# Reading an antibody interface, side chain by side chain

The target is a predicted Lrp/AsnC family transcription regulator from Thermococcus, possibly just one domain of it: MEAFLLLVTDARNDDCVLERVLGLPQVFEVHRLYGYYDILARVSVEDPEELSEIQRELLNTGRVLLIETLICAEGAS

The starting binder is an antibody Fv: VH: QVQLQESGPGLVKPSQTLSLTCSFSGFSLSDITYGVGWIRQPSGKGLEWLAYIRGSGSTFYNPSLKSRLTISKDTSKNQVSLKITSVTAADTAVYFCARMDQKIFDYWGQGTLVTVSS VL: DIQMTQSTSSLSASVGDRVTITCRASQRVYLNLAWYQQKPGKAVKLLIYYTDKLQSGVPSRFSGSGSGTDYTLTISSLQQEDFATYFCQQGYTGTVTFGQGTKLEIK

This is the structural model for those sequences.
């Protein structure tokens, strides 16, 4: 299962969050964004529970205000 | 546009420290999603990853060689350096540096041969 | 550490053949899988990243696939310039491991 995570971080140039996202095993592409969202991450997970654990881990940094999750449709990748 | 070039001593005596420098252009390590890594290849053999450093300064080493390796960067000079201590004949190889774009090596230098010989 | 195994060390093929090279990881790599081409005296070239994405400037006859622990590189119609050694690579755990390489030779 593939998904996109759109993150809003508390600080504009939060390299700590960006590096944390890069360090996640399930993340295989990361981009810094301009606009409302600050970081885009593509993830590959086994099931929805693994995705929820990634979301909780990122929110528990205390530096991520919001995560929008877009689940890829089957065969879209 | 992205280019990397290795420089090194060519010949090193056993027990000495091997020092390598990667000079690059077309990108900057001020972007923390980039890094530079070192990979070596003994004659007729496969690729062995040694280390990489990210723009953030985070360093990662091959666990089997970690005690002998030091990687560092100079962001303003677009240079990354690798030191390998206590070299032996087993360290004779072609040494490559490569840009790490997130988790992959997308551009490589041509490589520099280092021979360890008494 | 994740071990990457390319079970075939060399392959013989003719121009025009369809060729498949395989790579197996000792554990899941979550699509963090790349393929590289090396020719003697040349810089190593990235072909495929993220399992199936074609690097800019790489001919469309190259394709990648796989999931979990099993990954493949396919060349749909082999050309003279494709005779080289091919390596797979993972980097998902912060450390990097290459496969042993598969040498593709002219039959």

The target site spans a helix carrying Asp15, Leu18, Glu19 and Leu22, a loop from Leu24 to Val27, and a strand that continues through Phe28, Glu29 and Val30. Target Glu2, Arg42, Ser44, Glu46 and Glu50 also line it.

Binder residues are labeled VH or VL and numbered sequentially along each chain. All structures and binding effects here come from computation; none is measured. Each step modifies the current lead, the best design so far, and is compared with it.

## Around the target's loop and helix

The first step changes VL Tyr30 to Gly in CDR-L1. The tyrosine rests against target Gln26 and hydrogen bonds to target Glu50. The result is a large predicted gain, and the variant becomes the current lead. Glycine only grazes target Ser44. Elsewhere, VH Thr33 meets target Leu18, and VL Tyr50 loses a hydrogen bond to the target Phe28 backbone. Removing the ring may let the Fv settle more comfortably, though the contacts alone do not explain the gain.

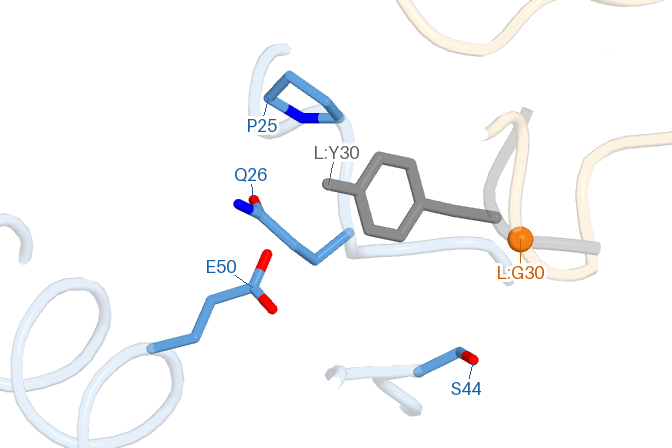
VL Tyr30 (gray) to Gly (orange), with target Pro25, Gln26, Ser44 and Glu50 in blue. Only one of the repeated predictions is pictured each time, with dashes for its possible hydrogen bonds; the text follows the consensus of the predictions, so the two can differ.

Next comes VH Arg54 to Phe, at a CDR-H2 position that just brushes target Leu22. Computed binding goes down sharply, and the variant cannot be placed reliably on the target. So faint a contact does not account for the loss; perhaps the arginine supports its own loop or complements the acidic target.

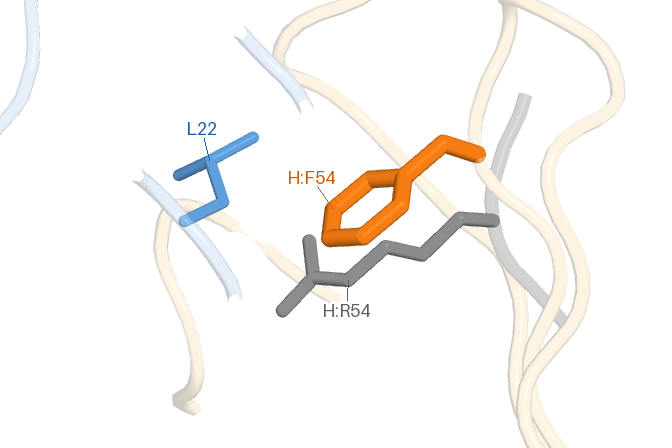
VH Arg54 to Phe, beside target Leu22.

In CDR-L3, VL Tyr92 to Asn replaces a ring that lies against target Pro25. This is computed to be strongly unfavorable, and the binding geometry becomes uncertain. Aromatic rings stack well on proline, and a small polar amide probably cannot supply that surface.

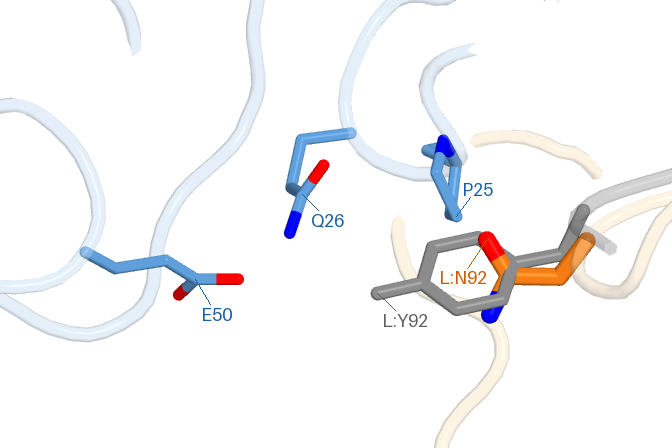
VL Tyr92 to Asn, overlaid on the earlier pose with target Pro25, Gln26 and Glu50.

## CDR-H1 and the helix

VH Thr33 to Tyr enlarges a side chain that touches target Leu18. The outcome is a predicted loss. Tyrosine keeps that contact, reaches target His31 and hydrogen bonds to the target Arg32 backbone. VL Tyr50 regains its backbone bond, while VH Gln102 parts from target Glu29. Accommodating the ring may cost more than the added contacts repay.

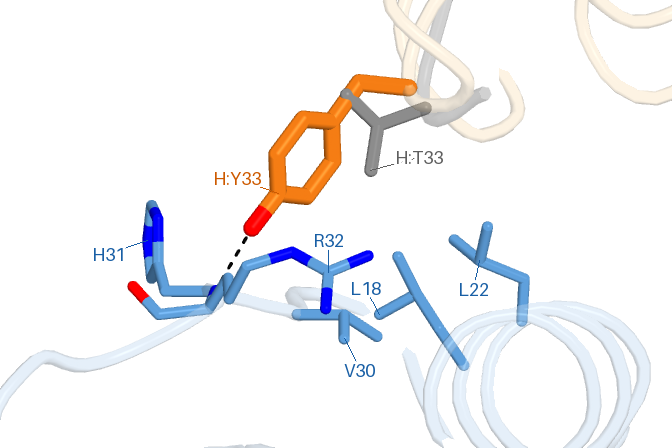
VH Thr33 to Tyr, with target Leu18, His31 and Arg32.

VH Thr33 to Leu starts from the same threonine against target Leu18. Computed binding goes up, and leucine joins VL Gly30 in the current lead. It still touches target Leu18, and VH Arg54 and VH Lys103 now both nestle against target Leu22. A medium-sized nonpolar side chain plausibly suits this hydrophobic face of the helix and helps seat its neighbors.

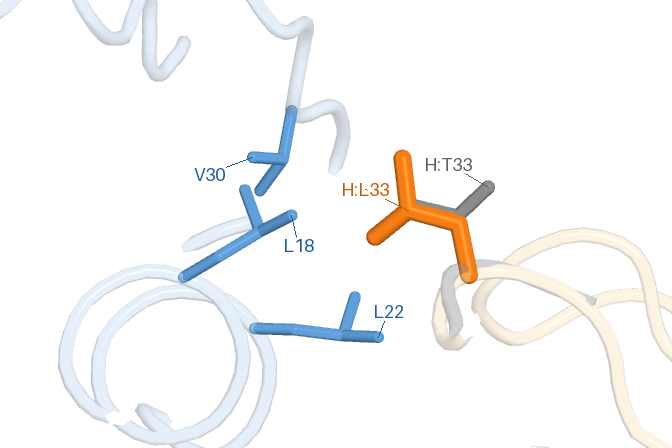
VH Thr33 to Leu, with target Leu18, Leu22 and Val30.

Next door, VH Ile32 to Phe alters a residue that spans target Asp15, Leu18 and Glu19. A large predicted loss follows. Phenylalanine retains only target Asp15, and VH Gln102 loses touch with target Leu22. The flat ring seems a poor match for a spot that compact isoleucine fills, even though both are hydrophobic.

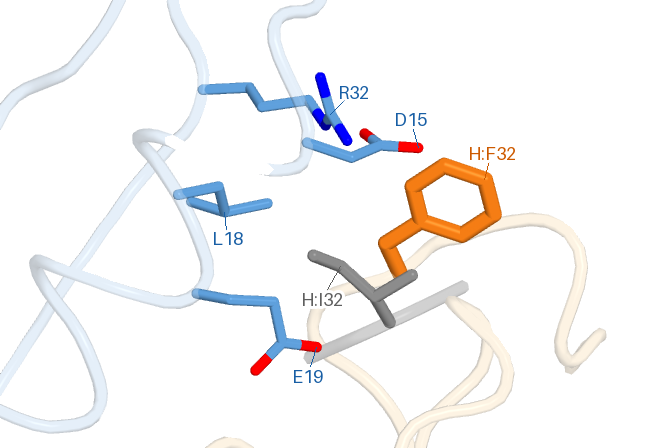
VH Ile32 to Phe, with target Asp15, Leu18 and Glu19.

## The target's backbone and nearby side chains

VL Asn32 hydrogen bonds to the backbone of target Pro25 and Val27 and leans on target Phe28. Changing VL Asn32 to Phe is computed to be highly unfavorable. The new ring makes only glancing contact with target Phe28. Its side chain cannot hydrogen bond, which probably leaves the target's backbone groups without a partner.

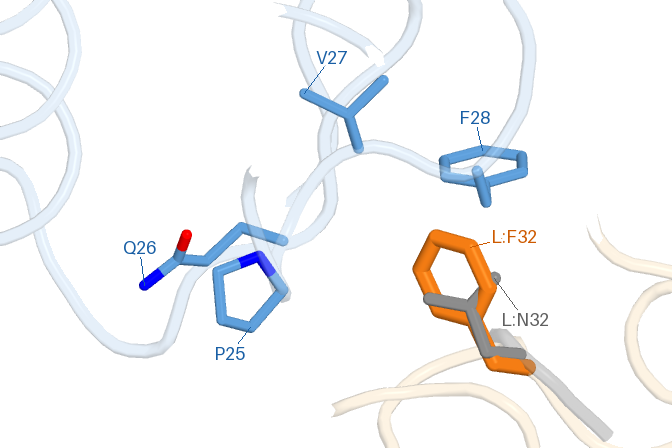
VL Asn32 to Phe, with target Pro25, Val27 and Phe28.

VH Leu33 to Val shortens the side chain facing target Leu18. Computed binding goes down, so leucine stays. Valine still reaches target Leu18, but VH Arg54 and VH Lys103 lose their hold on target Leu22, including the lysine's backbone hydrogen bond there. Valine branches close to the main chain, as threonine does. Leucine may offer more reach than either without tyrosine's bulk.

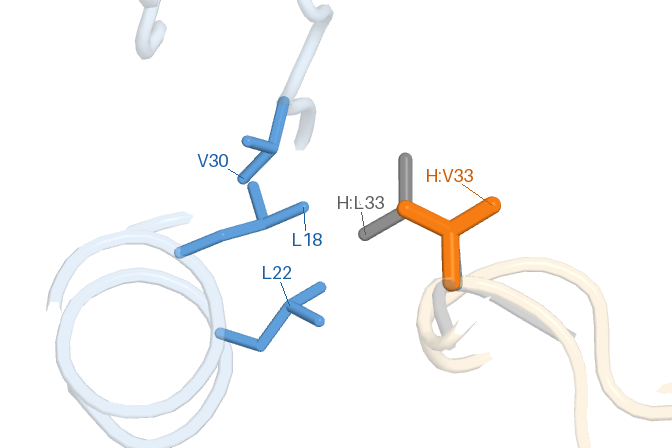
VH Leu33 to Val, with target Leu18, Leu22 and Val30.

In CDR-H3, VH Gln102 to Tyr replaces a residue that touches target Leu22 and Val30 and hydrogen bonds to the latter's backbone. The predicted loss is large. Tyrosine contacts target Leu22, Val27, Phe28 and Val30, and VH Leu33 gains contacts too. But the hydrogen bonding moves to the backbone of target Leu22 and Val27, and VH Lys103 lets go of target Leu22. The ring appears to abandon the strand's backbone and compete with the neighboring lysine.

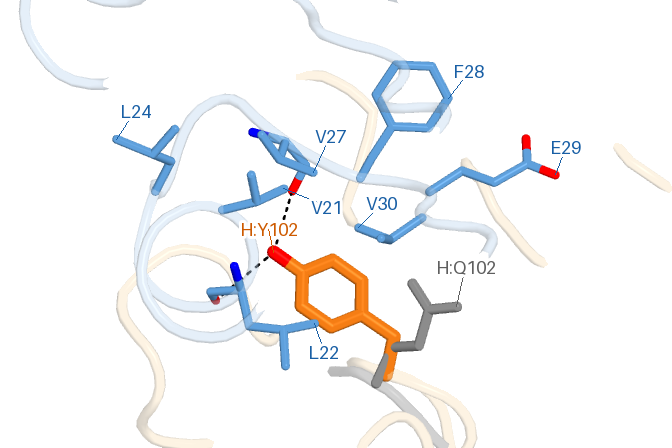
VH Gln102 to Tyr, with target Leu22, Val27, Phe28 and Val30.

VH Ile32 to Asn puts a similarly sized polar residue where isoleucine meets target Asp15, Leu18 and Glu19. Computed binding falls steeply, and no dependable model of the complex emerges. Together with the phenylalanine result, this suggests that both shape and nonpolar character matter here.

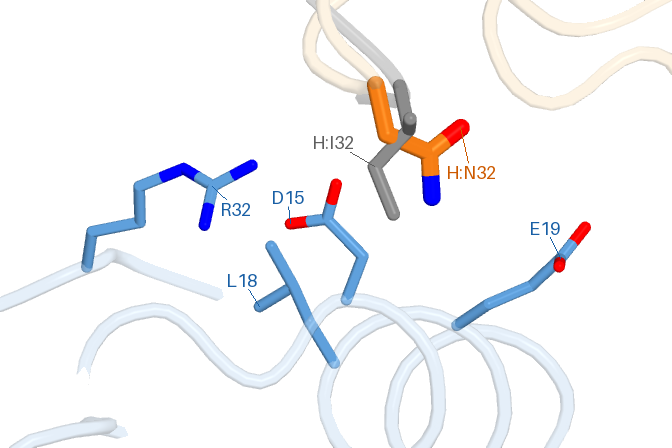
VH Ile32 to Asn, overlaid on the earlier pose with target Asp15, Leu18 and Glu19.

The next step pairs VH Gln102 to Gly with VL Leu31 to Lys. The glutamine engages target Leu22 and Val30, while the leucine sits against target Glu2, Phe28 and Ser44. The pair is computed to be unfavorable. Lysine keeps target Phe28 and forms a salt bridge with target Glu2, but glycine loses the bond to the target Val30 backbone. Target Leu22 also trades VH Lys103 for VH Leu33. The CDR-H3 losses may outweigh the salt bridge, although neither change is tested alone.

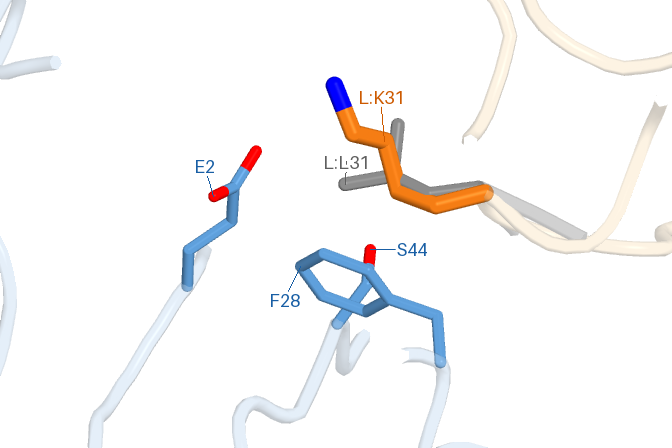
VL Leu31 to Lys, with target Glu2, Phe28 and Ser44.

## VL and the target's charged residues

The current lead still carries just VL Gly30 and VH Leu33 as changes. VL Arg28 to Ile replaces a side chain that lies along target Glu46 and forms salt bridges with it and target Glu50. Computed binding drops a long way. Isoleucine scarcely reaches target Glu46. Among other shifts, VL Asn32 loses its bond to target Val27, and CDR-H3 loosens around target Leu22. The missing charge pairing is the likeliest cause.

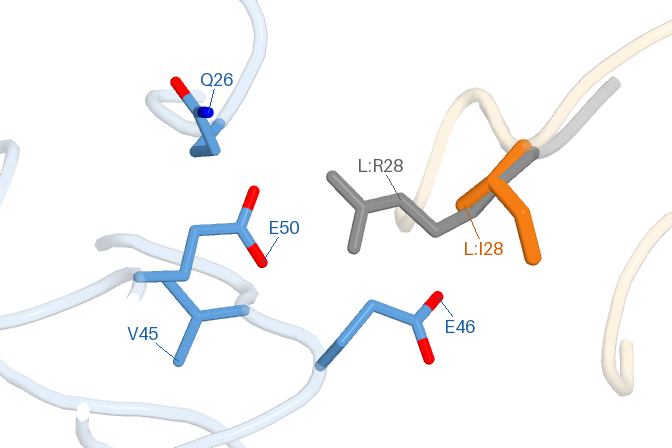
VL Arg28 to Ile, with target Glu46 and Glu50.

VL Arg28 to Glu reverses the charge facing those same target glutamates. It too brings a large predicted loss. The new carboxylate sits near target Glu46, presumably turning attraction into repulsion. Hydrogen bonds from VH Lys103 to target Leu22 and from VL Asn32 to target Val27 also disappear.

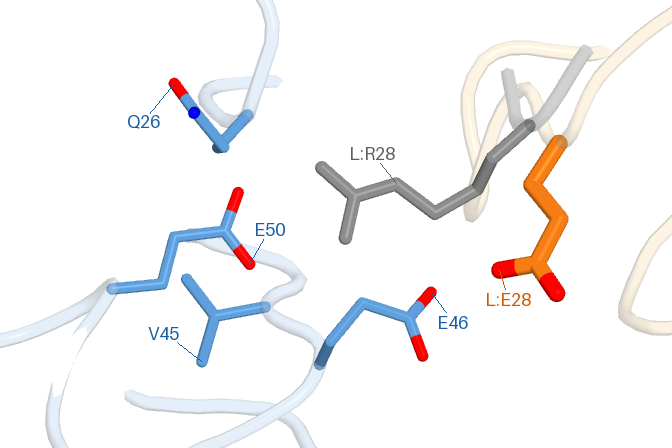
VL Arg28 to Glu, with target Glu46 and Glu50.

In CDR-L2, VL Tyr50 to Val comes together with VL Lys53 to Arg. The tyrosine covers target Phe28 and Glu29, while the lysine has no consistent partner on the target. This combination is computed to be favorable, and both changes enter the current lead. Valine keeps the target Phe28 contact, and arginine forms a salt bridge with target Glu29 despite lying near the positive target Arg42. The smaller valine may give arginine access to the glutamate, but the credit belongs to the pair.

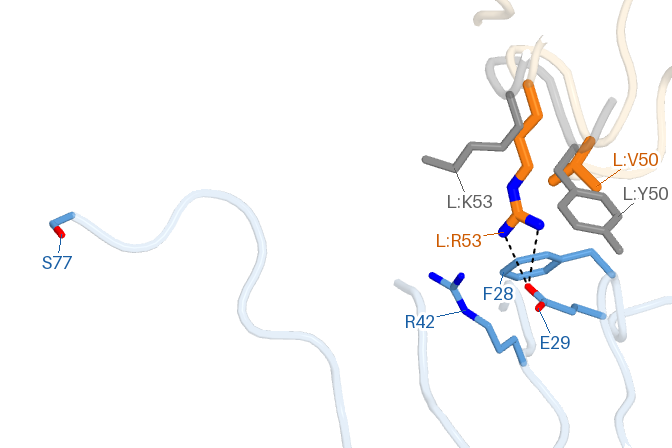
VL Tyr50 to Val and VL Lys53 to Arg, with target Phe28, Glu29 and Arg42.

## The VH and VL flanks

VH Ile32 to Asp introduces a charge at the contact with target Asp15, Leu18 and Glu19. The change is computed to be very unfavorable, with no trustworthy placement of the binder. Aspartate would sit between acidic residues and offer the target leucine little, consistent with an apparent preference for a compact hydrophobic side chain.

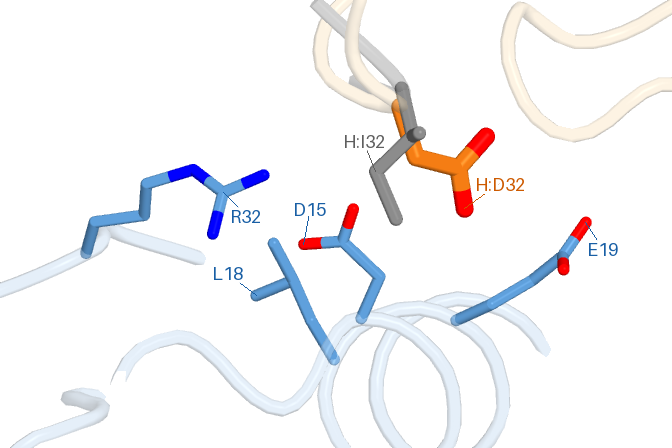
VH Ile32 to Asp, overlaid on the earlier pose with target Asp15, Leu18 and Glu19.

VL Arg28 to Leu is combined with VL Val50 to Phe. In the current lead, the arginine pairs with target Glu46 and Glu50 and hydrogen bonds to the target Ser44 backbone, while the valine touches target Phe28. Together they give a large predicted loss. Leucine retains only nonpolar contact with target Glu46, and phenylalanine covers target Phe28 and Glu29. The earlier VL Arg28 variants point to the lost salt bridges, though the phenylalanine may contribute.

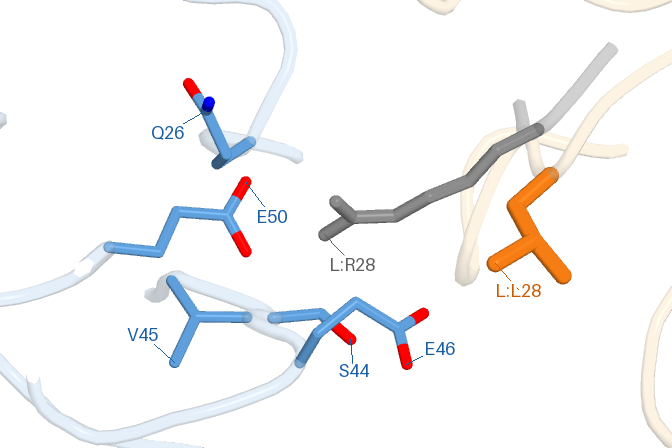
VL Arg28 to Leu, with target Ser44, Glu46 and Glu50.

## What this target wants

The best design of the series combines VL Tyr30 to Gly, VH Thr33 to Leu, VL Tyr50 to Val and VL Lys53 to Arg. It shows a large predicted gain over the start, and its interface is modeled with confidence.

Its sequence is: VH: QVQLQESGPGLVKPSQTLSLTCSFSGFSLSDILYGVGWIRQPSGKGLEWLAYIRGSGSTFYNPSLKSRLTISKDTSKNQVSLKITSVTAADTAVYFCARMDQKIFDYWGQGTLVTVSS VL: DIQMTQSTSSLSASVGDRVTITCRASQRVGLNLAWYQQKPGKAVKLLIYVTDRLQSGVPSRFSGSGSGTDYTLTISSLQQEDFATYFCQQGYTGTVTFGQGTKLEIK

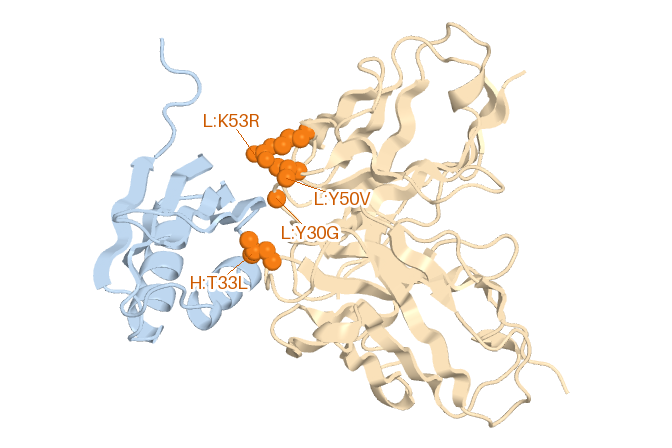
The whole final complex, with the target in pale blue, the binder in pale orange and side chains that differ from the start as orange spheres.

Along the target helix, the predictions favor well-fitted aliphatic side chains, with VH Ile32 and VH Leu33 against target Leu18. They also favor keeping VH Arg54 beside target Leu22. VH Ser56 and VH Ser58 hydrogen bond to target Glu19, but no step tests them.

Across the loop and strand, the favored design supplies polar partners for the target backbone through VH Gln102, VL Asn32 and the untested VH Lys103. An aromatic VL Tyr92 covers target Pro25, and VL Leu31 lies against target Phe28. Glycine is preferred to tyrosine at VL position 30.

Near target Glu46 and Glu50, the predictions favor the long, positive VL Arg28. Near target Glu29, they favor VL Arg53 together with the small VL Val50.

They argue against neutral or acidic replacements for VL Arg28, polar residues at VH position 32, and aromatic rings at VH positions 32, 33, 54 and 102 or VL position 32. On this surface, a bigger side chain can touch more of the target and still lower computed binding.